# Shaping a nanobody against a GFA family protein

The target, a GFA family protein from Paracoccaceae (possibly one domain of it): MAQGVEGRCLCGAITIEVGIHRAETGACHCARCRRWSGVALNVFTAAPDQVTVTGEVAIYESEIAERAFCPRCGTSLWLQNPGEDYEFMVGIFDGAKDYPLISEIYIDRAFASCRFAGEHTRSTQADYEAKHPHIAEVD

The starting binder, a 117-residue nanobody: QLQLVESGGGLVQAGGSLRLSCTASGSAHSMGWFRQGPGKEREFVAVIFMRSGYTYYVDSVKGRFTISRDNAKNTLYLQMNSLKSEDTAVYYCAAKAFVSGIYKPYWGKGTRVTVSS

Co-folded model of the target and the binder:
């Protein structure tokens, strides 16, 4: 378990303090994550009771999740499924620079230029959805 | 501070229906319901996103519970049908909102629902 880290958007209007969490990341190449992040989603998770958000975030609401961003500078901040932990964009937290990538999902959908190097778990859409039934990717 | 006041709890027979209400003192990004049964941890029940109107339910209540909002009254509802004994809990209204520069969840005091056989 990692101790606290602080993140911020590009312009500094939004800051986020995260308490106890696991110091590891996971990446998603599905179409929703690709379109929102511009590449692949790369996140670490934290329980809501460990999270303090300061500043007026903007929320994009979809059928399955909220996606938060800075309305001033556009920085993507987090994804959160209803009732679940926050999934924070790792890149806005300087203290997370050494967190290992431990998994990539939807690897069969990954753009060639966006695949992560290294040894870690890689799952296809079919493999992931067999363990996590949900609506098929929308493009 | 955002104030959330629940009402509508009570005693109901199994198979019966009950409607919970929650009145909020201000705007929220999402509002929802959680519940805590005897000796159990608080669990998620349902949420509605205030701008889009999308709803989401925990599997155990899908098809039986309906979350809705009356914007004119700034009131959140939970219509609970086909109630079962395992639905017995204190039901808490929750909202995620910006208040004084901080985005966080706010909670009501809860309203008790008891389902008898």
């Amino acid at each position: 378990m990692a101790q606290g880290v602080e993140g911020r958007c590009l312009c500094g209007a939004i800051t986020i303090e995260v308490g106890i969490h696991r110091a590891e990341t996971g990446a998603c190449h599905c179409a929703r994550c690709r379109r929102w992040s511009g590449v692949a989603l790369n996140v670490f998770t934290a329980a809501p009771d460990q999270v303090t958000v300061t500043g007026e975030v903007a929320i994009y609401e979809s059928e399955i999740a909220e996606r938060a961003f800075c309305p001033r500078c556009g920085t993507s901040l987090w994804l959160q499924n209803p009732g679940e932990d926050y999934e924070f964009m790792v890149g806005i937290f300087d203290g997370a620079k050494d967190y290992p990538l431990i998994s990539e999902i939807y690897i069969d959908r990954a753009f060639a230029s966006c695949r992560f190097a290294g040894e870690h778990t890689r799952s296809t859409q079919a493999d992931y959805e067999a363990k996590h039934p949900h609506i098929a990717e929308v493009d | 501070q955002l104030q959330l006041v629940e009402s509508g709890g009570g005693l109901v027979q199994a198979g019966g229906s009950l409607r919970l209400s929650c009145t909020a003192s201000g705007s929220a990004h999402s509002m929802g319901w959680f519940r805590q049964g005897p000796g159990k941890e608080r669990e998620f029940v349902a949420v509605i996103f205030m701008r889009s109107g999308y709803t989401y339910y925990v599997d155990s209540v899908k098809g039986r519970f309906t979350i809705s909002r009356d914007n004119a009254k700034n009131t959140l509802y939970l219509q609970m049908n086909s109630l079962k004994s395992e639905d017995t809990a204190v039901y808490y209204c929750a909202a995620k909102a910006f208040v004084s520069g901080i985005y966080k969840p706010y909670w009501g005091k809860g309203t008790r629902v008891t389902v008898s056989s």

The site spans target strands and loops, mixing nonpolar residues (Val53, Val57, Ile59, Trp78, Pro82) with acidic ones (Glu56, Glu61, Glu63, Glu66). Below, residues belong to the binder unless marked as the target's, and numbering is sequential along each chain rather than antibody-specific.

Every structure here, and every gain, loss or tie, is computed rather than measured. Each candidate is compared with its parent, the best design so far.

## Arg51Lys/Tyr103Arg

Arg51 grazes target Glu61, while Tyr103 rests against target Val53, Val57 and Trp78 and hydrogen-bonds to target Glu66 and Val53. What does Arg51Lys/Tyr103Arg do?

The candidate ranks lower. No reliable pose emerges, perhaps because charged arginine suits that nonpolar patch poorly.

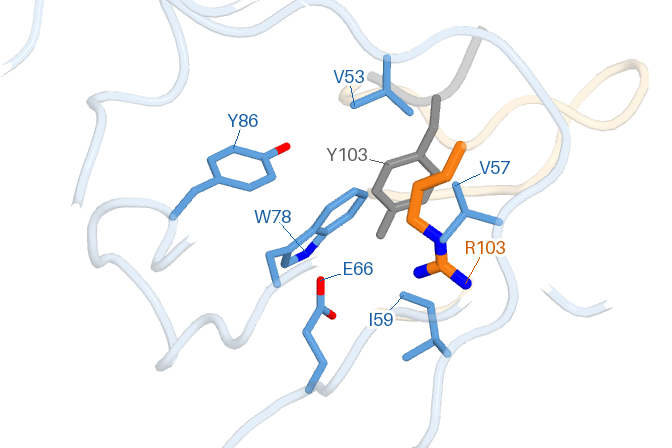
Tyr103Arg (old side chain gray, new orange) with target Val53, Val57, Ile59, Glu66 and Trp78 (blue). Only one of the repeated predictions is pictured each time, with dashes for its possible hydrogen bonds; a bond that most other predictions lack is treated as absent in the text.

## Pro105Glu

Pro105 has no steady contact with the target. Does Pro105Glu matter?

Predicted binding is greatly improved, and this becomes the parent. Glu105 lies against target Pro48; its reach, or a backbone freed from proline, may explain the gain.

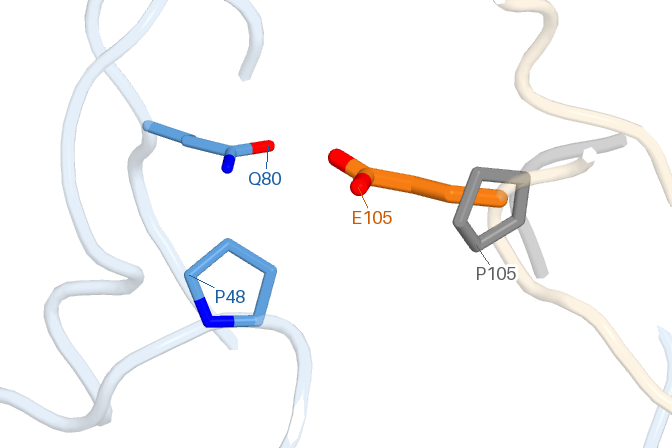
Pro105Glu with target Pro48 and Gln80.

## Arg51Lys/Phe98Asn/Ile102Val

Arg51 now hydrogen-bonds to target Ile59's backbone, Phe98 covers target Gly55 and Glu56, and Ile102 brushes target Val53. How does Arg51Lys/Phe98Asn/Ile102Val fare?

Predicted binding is essentially unchanged, so the parent stays. Position 51 loses its hydrogen bond while Asn98 gains one to target Val57's backbone, possibly an even trade.

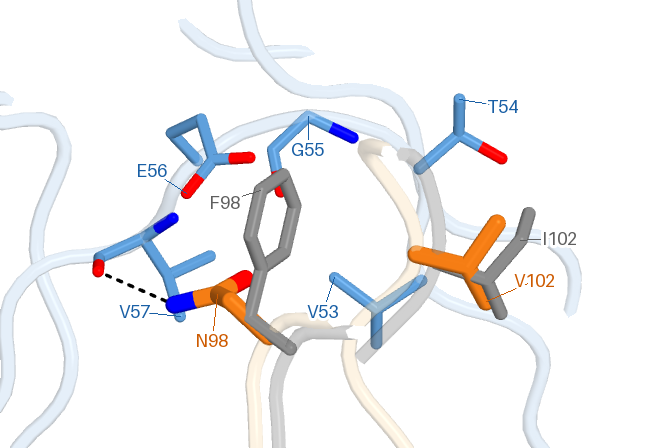
Phe98Asn/Ile102Val with target Val53 through Val57.

## Ser52Thr/Val99Ile/Glu105Asp

Ser52 hydrogen-bonds to target Glu61, Val99 has no steady partner, and Glu105 contacts target Pro48. What follows from Ser52Thr/Val99Ile/Glu105Asp?

The predicted effect is negative. Thr52 keeps serine's contacts, but the shorter Asp105 scarcely reaches target Pro48, and Lys96 loses its salt bridge to target Glu66. Either loss could contribute.

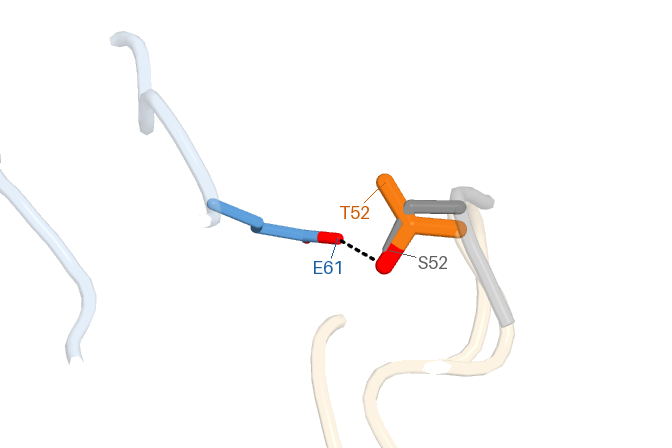
Ser52Thr with target Glu61.

## Phe49Trp/Tyr56Val/Phe98Leu

Phe49 contacts target Glu61, Ala65 and Glu66, and Phe98 covers target Gly55 and Glu56. Tyr56 touches target Glu63, Ile64 and Pro82 and hydrogen-bonds to the target backbone from Ser62 to Ala65. Where does Phe49Trp/Tyr56Val/Phe98Leu rank?

It ranks higher and is carried forward. Trp49 keeps the same partners, Leu98 retains target Glu56, and Val56 retains target Ile64 and Pro82 without tyrosine's hydrogen bonds. A larger ring at 49 may fit well with a smaller residue at 56, though no mutation is isolated.

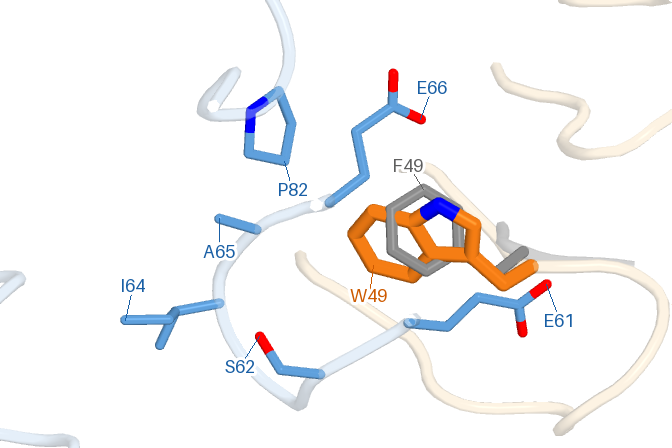
Phe49Trp with target Glu61, Ile64, Ala65, Glu66 and Pro82.

## Lys96Arg/Leu98Asn

Lys96 forms a salt bridge with target Glu66 and a hydrogen bond with target Gln80; Leu98 touches target Glu56. What comes of Lys96Arg/Leu98Asn?

Predicted binding is sharply reduced. Arg96 keeps both interactions and Asn98 adds a hydrogen bond to target Val57's backbone, so the contacts do not explain the drop.

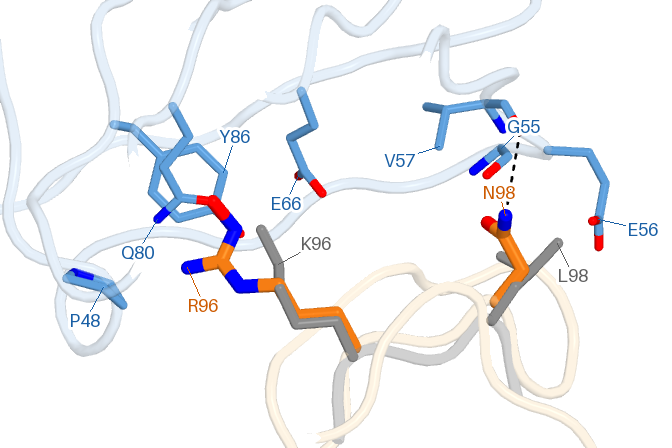
Lys96Arg/Leu98Asn with target Glu56, Val57, Glu66 and Gln80.

## Ser52Pro/Leu98Ile/Tyr103Leu

Ser52 bonds to target Glu61, Leu98 meets target Glu56, and Tyr103 covers target Val53, Val57, Ile59 and Trp78. How does Ser52Pro/Leu98Ile/Tyr103Leu compare?

It ranks far lower, with no dependable pose. Proline lacks serine's hydroxyl and backbone NH, and leucine lacks tyrosine's broad ring; either could be responsible.

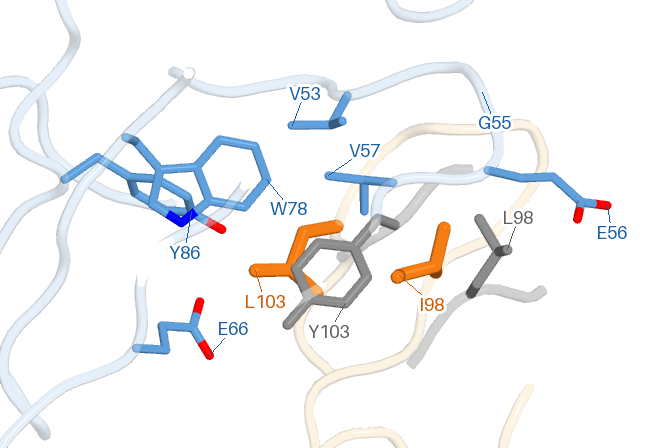
Tyr103Leu and Leu98Ile laid onto the parent's pose, with target Val53, Glu56, Val57 and Trp78.

## Leu98Lys

Leu98 leans on target Glu56. What does Leu98Lys do alone?

The predicted effect is strongly negative. The binder cannot be placed confidently, leaving the cause unclear, but a nearby acid evidently does not guarantee a useful salt bridge.

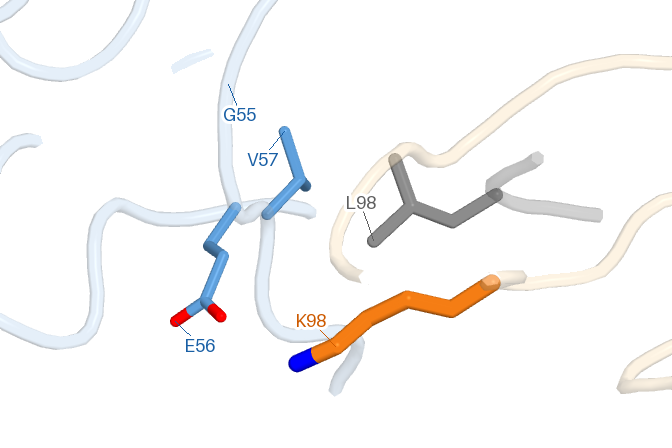
Leu98Lys with target Gly55, Glu56 and Val57.

## Gly101Phe/Tyr103Phe

Gly101 and Tyr103 pair backbone to backbone with target Gly55 and Val53, respectively. What happens with Gly101Phe/Tyr103Phe?

This candidate ranks much lower and lacks a convincing pose. Bulk at 101 may disrupt the pairing, although losing tyrosine's hydroxyl could also matter.

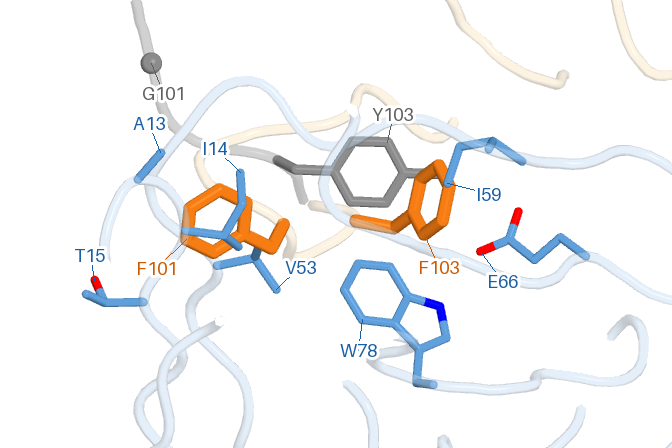
Gly101Phe/Tyr103Phe laid onto the parent's pose, with target Ile14, Val53, Glu66 and Trp78.

## His29Gln/Tyr54Asn

His29 touches target Ile59, and Tyr54 lies along target Glu61, Ser62 and Glu63. What is the effect of His29Gln/Tyr54Asn?

Predicted binding is improved, giving a new parent. Gln29 adds a hydrogen bond to target Glu61, and Asn54 makes one to target Ser62's backbone. Elsewhere, Trp49 reaches target Pro82, Asp59 meets target His134, and Lys96 bonds to target Tyr86. Neutral amides seem to suit this polar stretch, though their contributions cannot be separated.

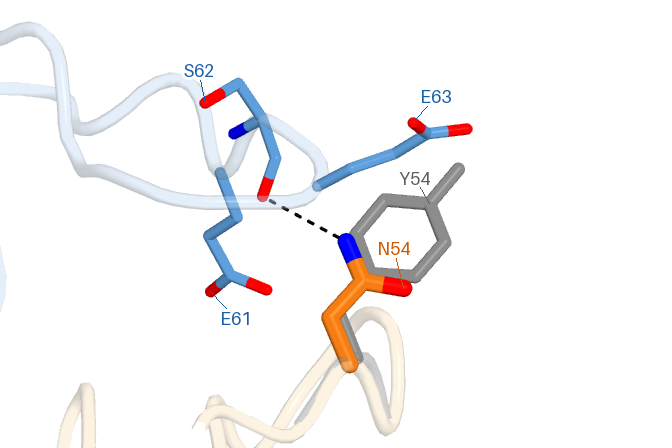
Tyr54Asn with target Glu61, Ser62 and Glu63.

## Ser52Glu/Gly101Ser

Ser52 holds target Glu61 through both backbone and side chain, and Gly101 pairs with target Gly55. Where does Ser52Glu/Gly101Ser land?

It ranks lower. Ser101 keeps the pairing and adds a hydrogen bond to target Glu56, but Glu52 loses both bonds to target Glu61, plausibly because the acids repel.

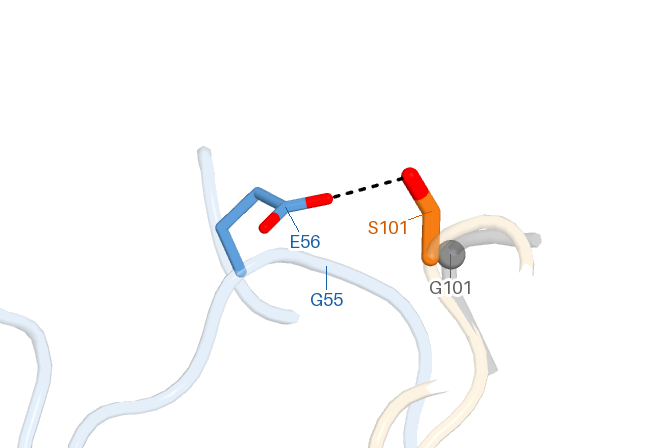
Gly101Ser with target Gly55 and Glu56.

## Gln29Asn/Val56Phe

Gln29 reaches target Ile59 and Glu61, while Val56 sits against target Ile64 and Pro82. How does Gln29Asn/Val56Phe perform?

Predicted binding is reduced. The shorter Asn29 loses its hydrogen bond. Phe56 keeps valine's partners, but Trp49 loses target Pro82 and Asn54 its bond to target Ser62, suggesting crowding.

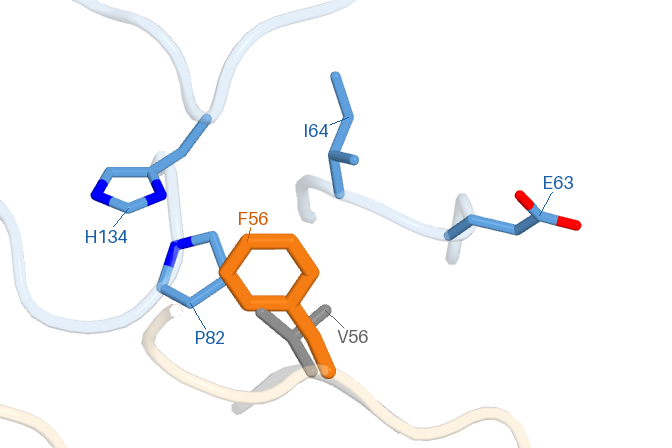
Val56Phe with target Glu63, Ile64, Pro82 and His134.

## Arg51Lys

Arg51 skims target Ile59 and Glu61. What does Arg51Lys do by itself?

The predicted effect is about neutral, and the parent is kept. Lys51 only brushes target Glu61. This tolerance points to Tyr103Arg as the likelier problem in the first candidate.

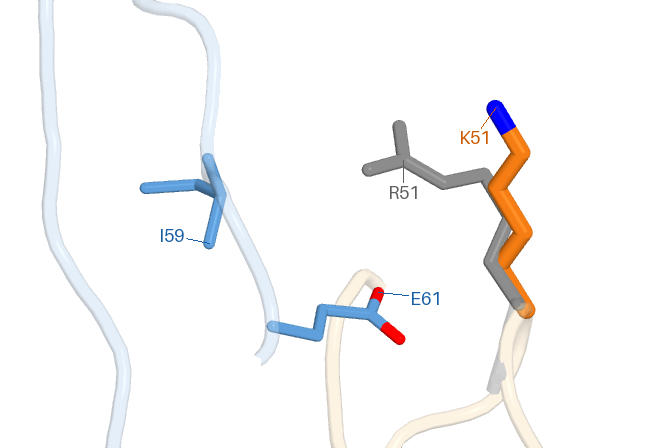
Arg51Lys with target Ile59 and Glu61.

## Gln29Tyr/Val56Trp/Lys96Asn

Gln29 contacts target Ile59 and Glu61, Val56 meets target Ile64 and Pro82, and Lys96 links target Glu66, Gln80 and Tyr86. What results from Gln29Tyr/Val56Trp/Lys96Asn?

Predicted binding is greatly reduced, and no trustworthy pose is found. Removing lysine's charge and adding two bulky rings are both plausible causes.

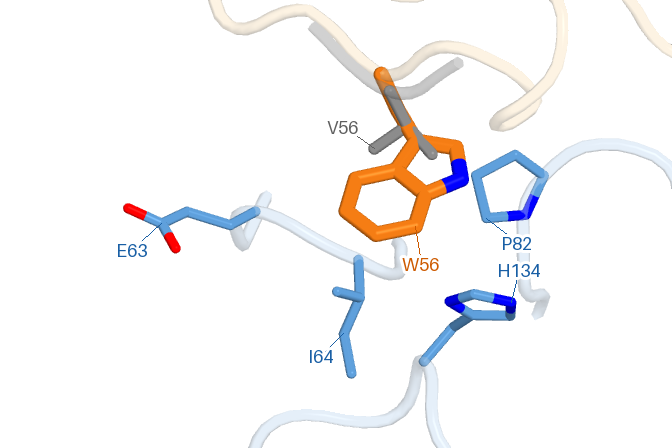
Val56Trp with target Glu63, Ile64, Pro82 and His134.

## Lys96Arg

Lys96 pairs its charge with target Glu66 and hydrogen-bonds to target Gln80 and Tyr86. How does Lys96Arg fare alone?

It ranks far lower. The salt bridge survives, but the bond to target Tyr86 disappears, and Ser52, Asn54 and Asp59 also lose contacts. Arginine's larger, flat tip may shift the interface, which could also account for Lys96Arg/Leu98Asn.

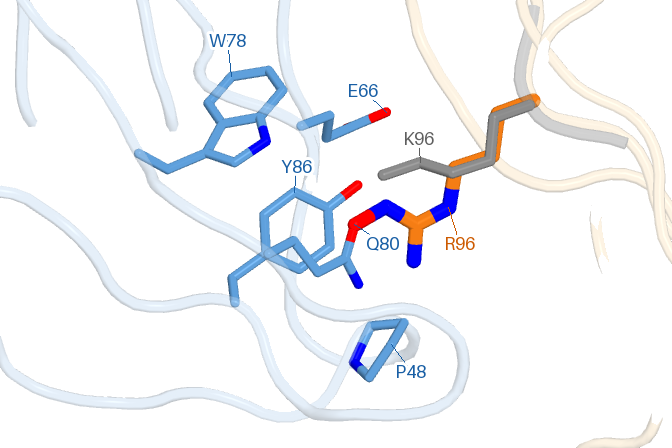
Lys96Arg with target Glu66, Gln80 and Tyr86.

## Trp49Lys/Thr55Arg

Trp49 spans target Glu61, Ile64, Ala65 and Pro82, and Thr55 grazes target Glu63. What does Trp49Lys/Thr55Arg bring?

The predicted effect is strongly negative, with no reliable placement. Added positive charge probably cannot replace tryptophan's broad packing surface, even among acids.

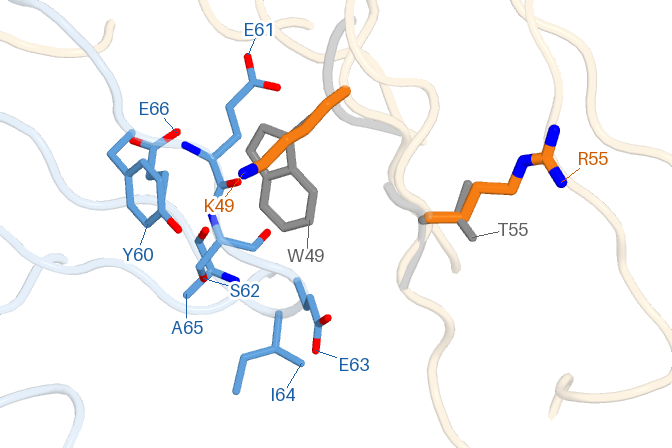
Trp49Lys/Thr55Arg laid onto the parent's pose, with target Tyr60 through Glu66.

## The final design and what the target favors

The best design carries His29Gln/Phe49Trp/Tyr54Asn/Tyr56Val/Phe98Leu/Pro105Glu: QLQLVESGGGLVQAGGSLRLSCTASGSAQSMGWFRQGPGKEREFVAVIWMRSGNTVYVDSVKGRFTISRDNAKNTLYLQMNSLKSEDTAVYYCAAKALVSGIYKEYWGKGTRVTVSS

It ranks far higher than the start, and its predicted interface is moderately confident.

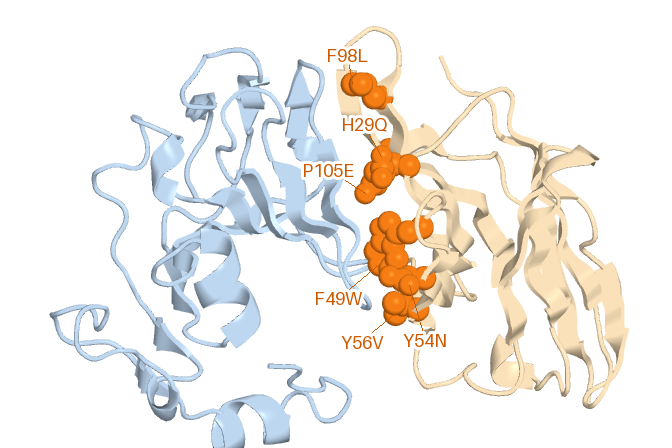
The final complex, with the target pale blue, the binder pale orange and changed side chains as orange spheres.

The predictions favor an interface carried by three binder residues. Lys96 links target Glu66, Gln80 and Tyr86; Tyr103 covers the nonpolar patch around target Val53 and Trp78; and Trp49, with compact Val56, meets target Ile64 and Pro82. Backbone pairing at 101 and 103 supports them, as do neutral hydrogen-bonding residues (Gln29, Ser52, Asn54) facing target Glu61 and Ser62.

Single mutations give the firmest guidance: the predictions favor glutamate over proline at 105, lysine over arginine at 96 and leucine over lysine at 98, while 51 accepts either arginine or lysine. Combined mutations argue more tentatively against positive charge at 49 or 103, an acid or proline at 52, and large rings at 101 or, alongside Trp49, at 56. Although the site is acidic, side-chain fit appears to count for more than extra positive charge.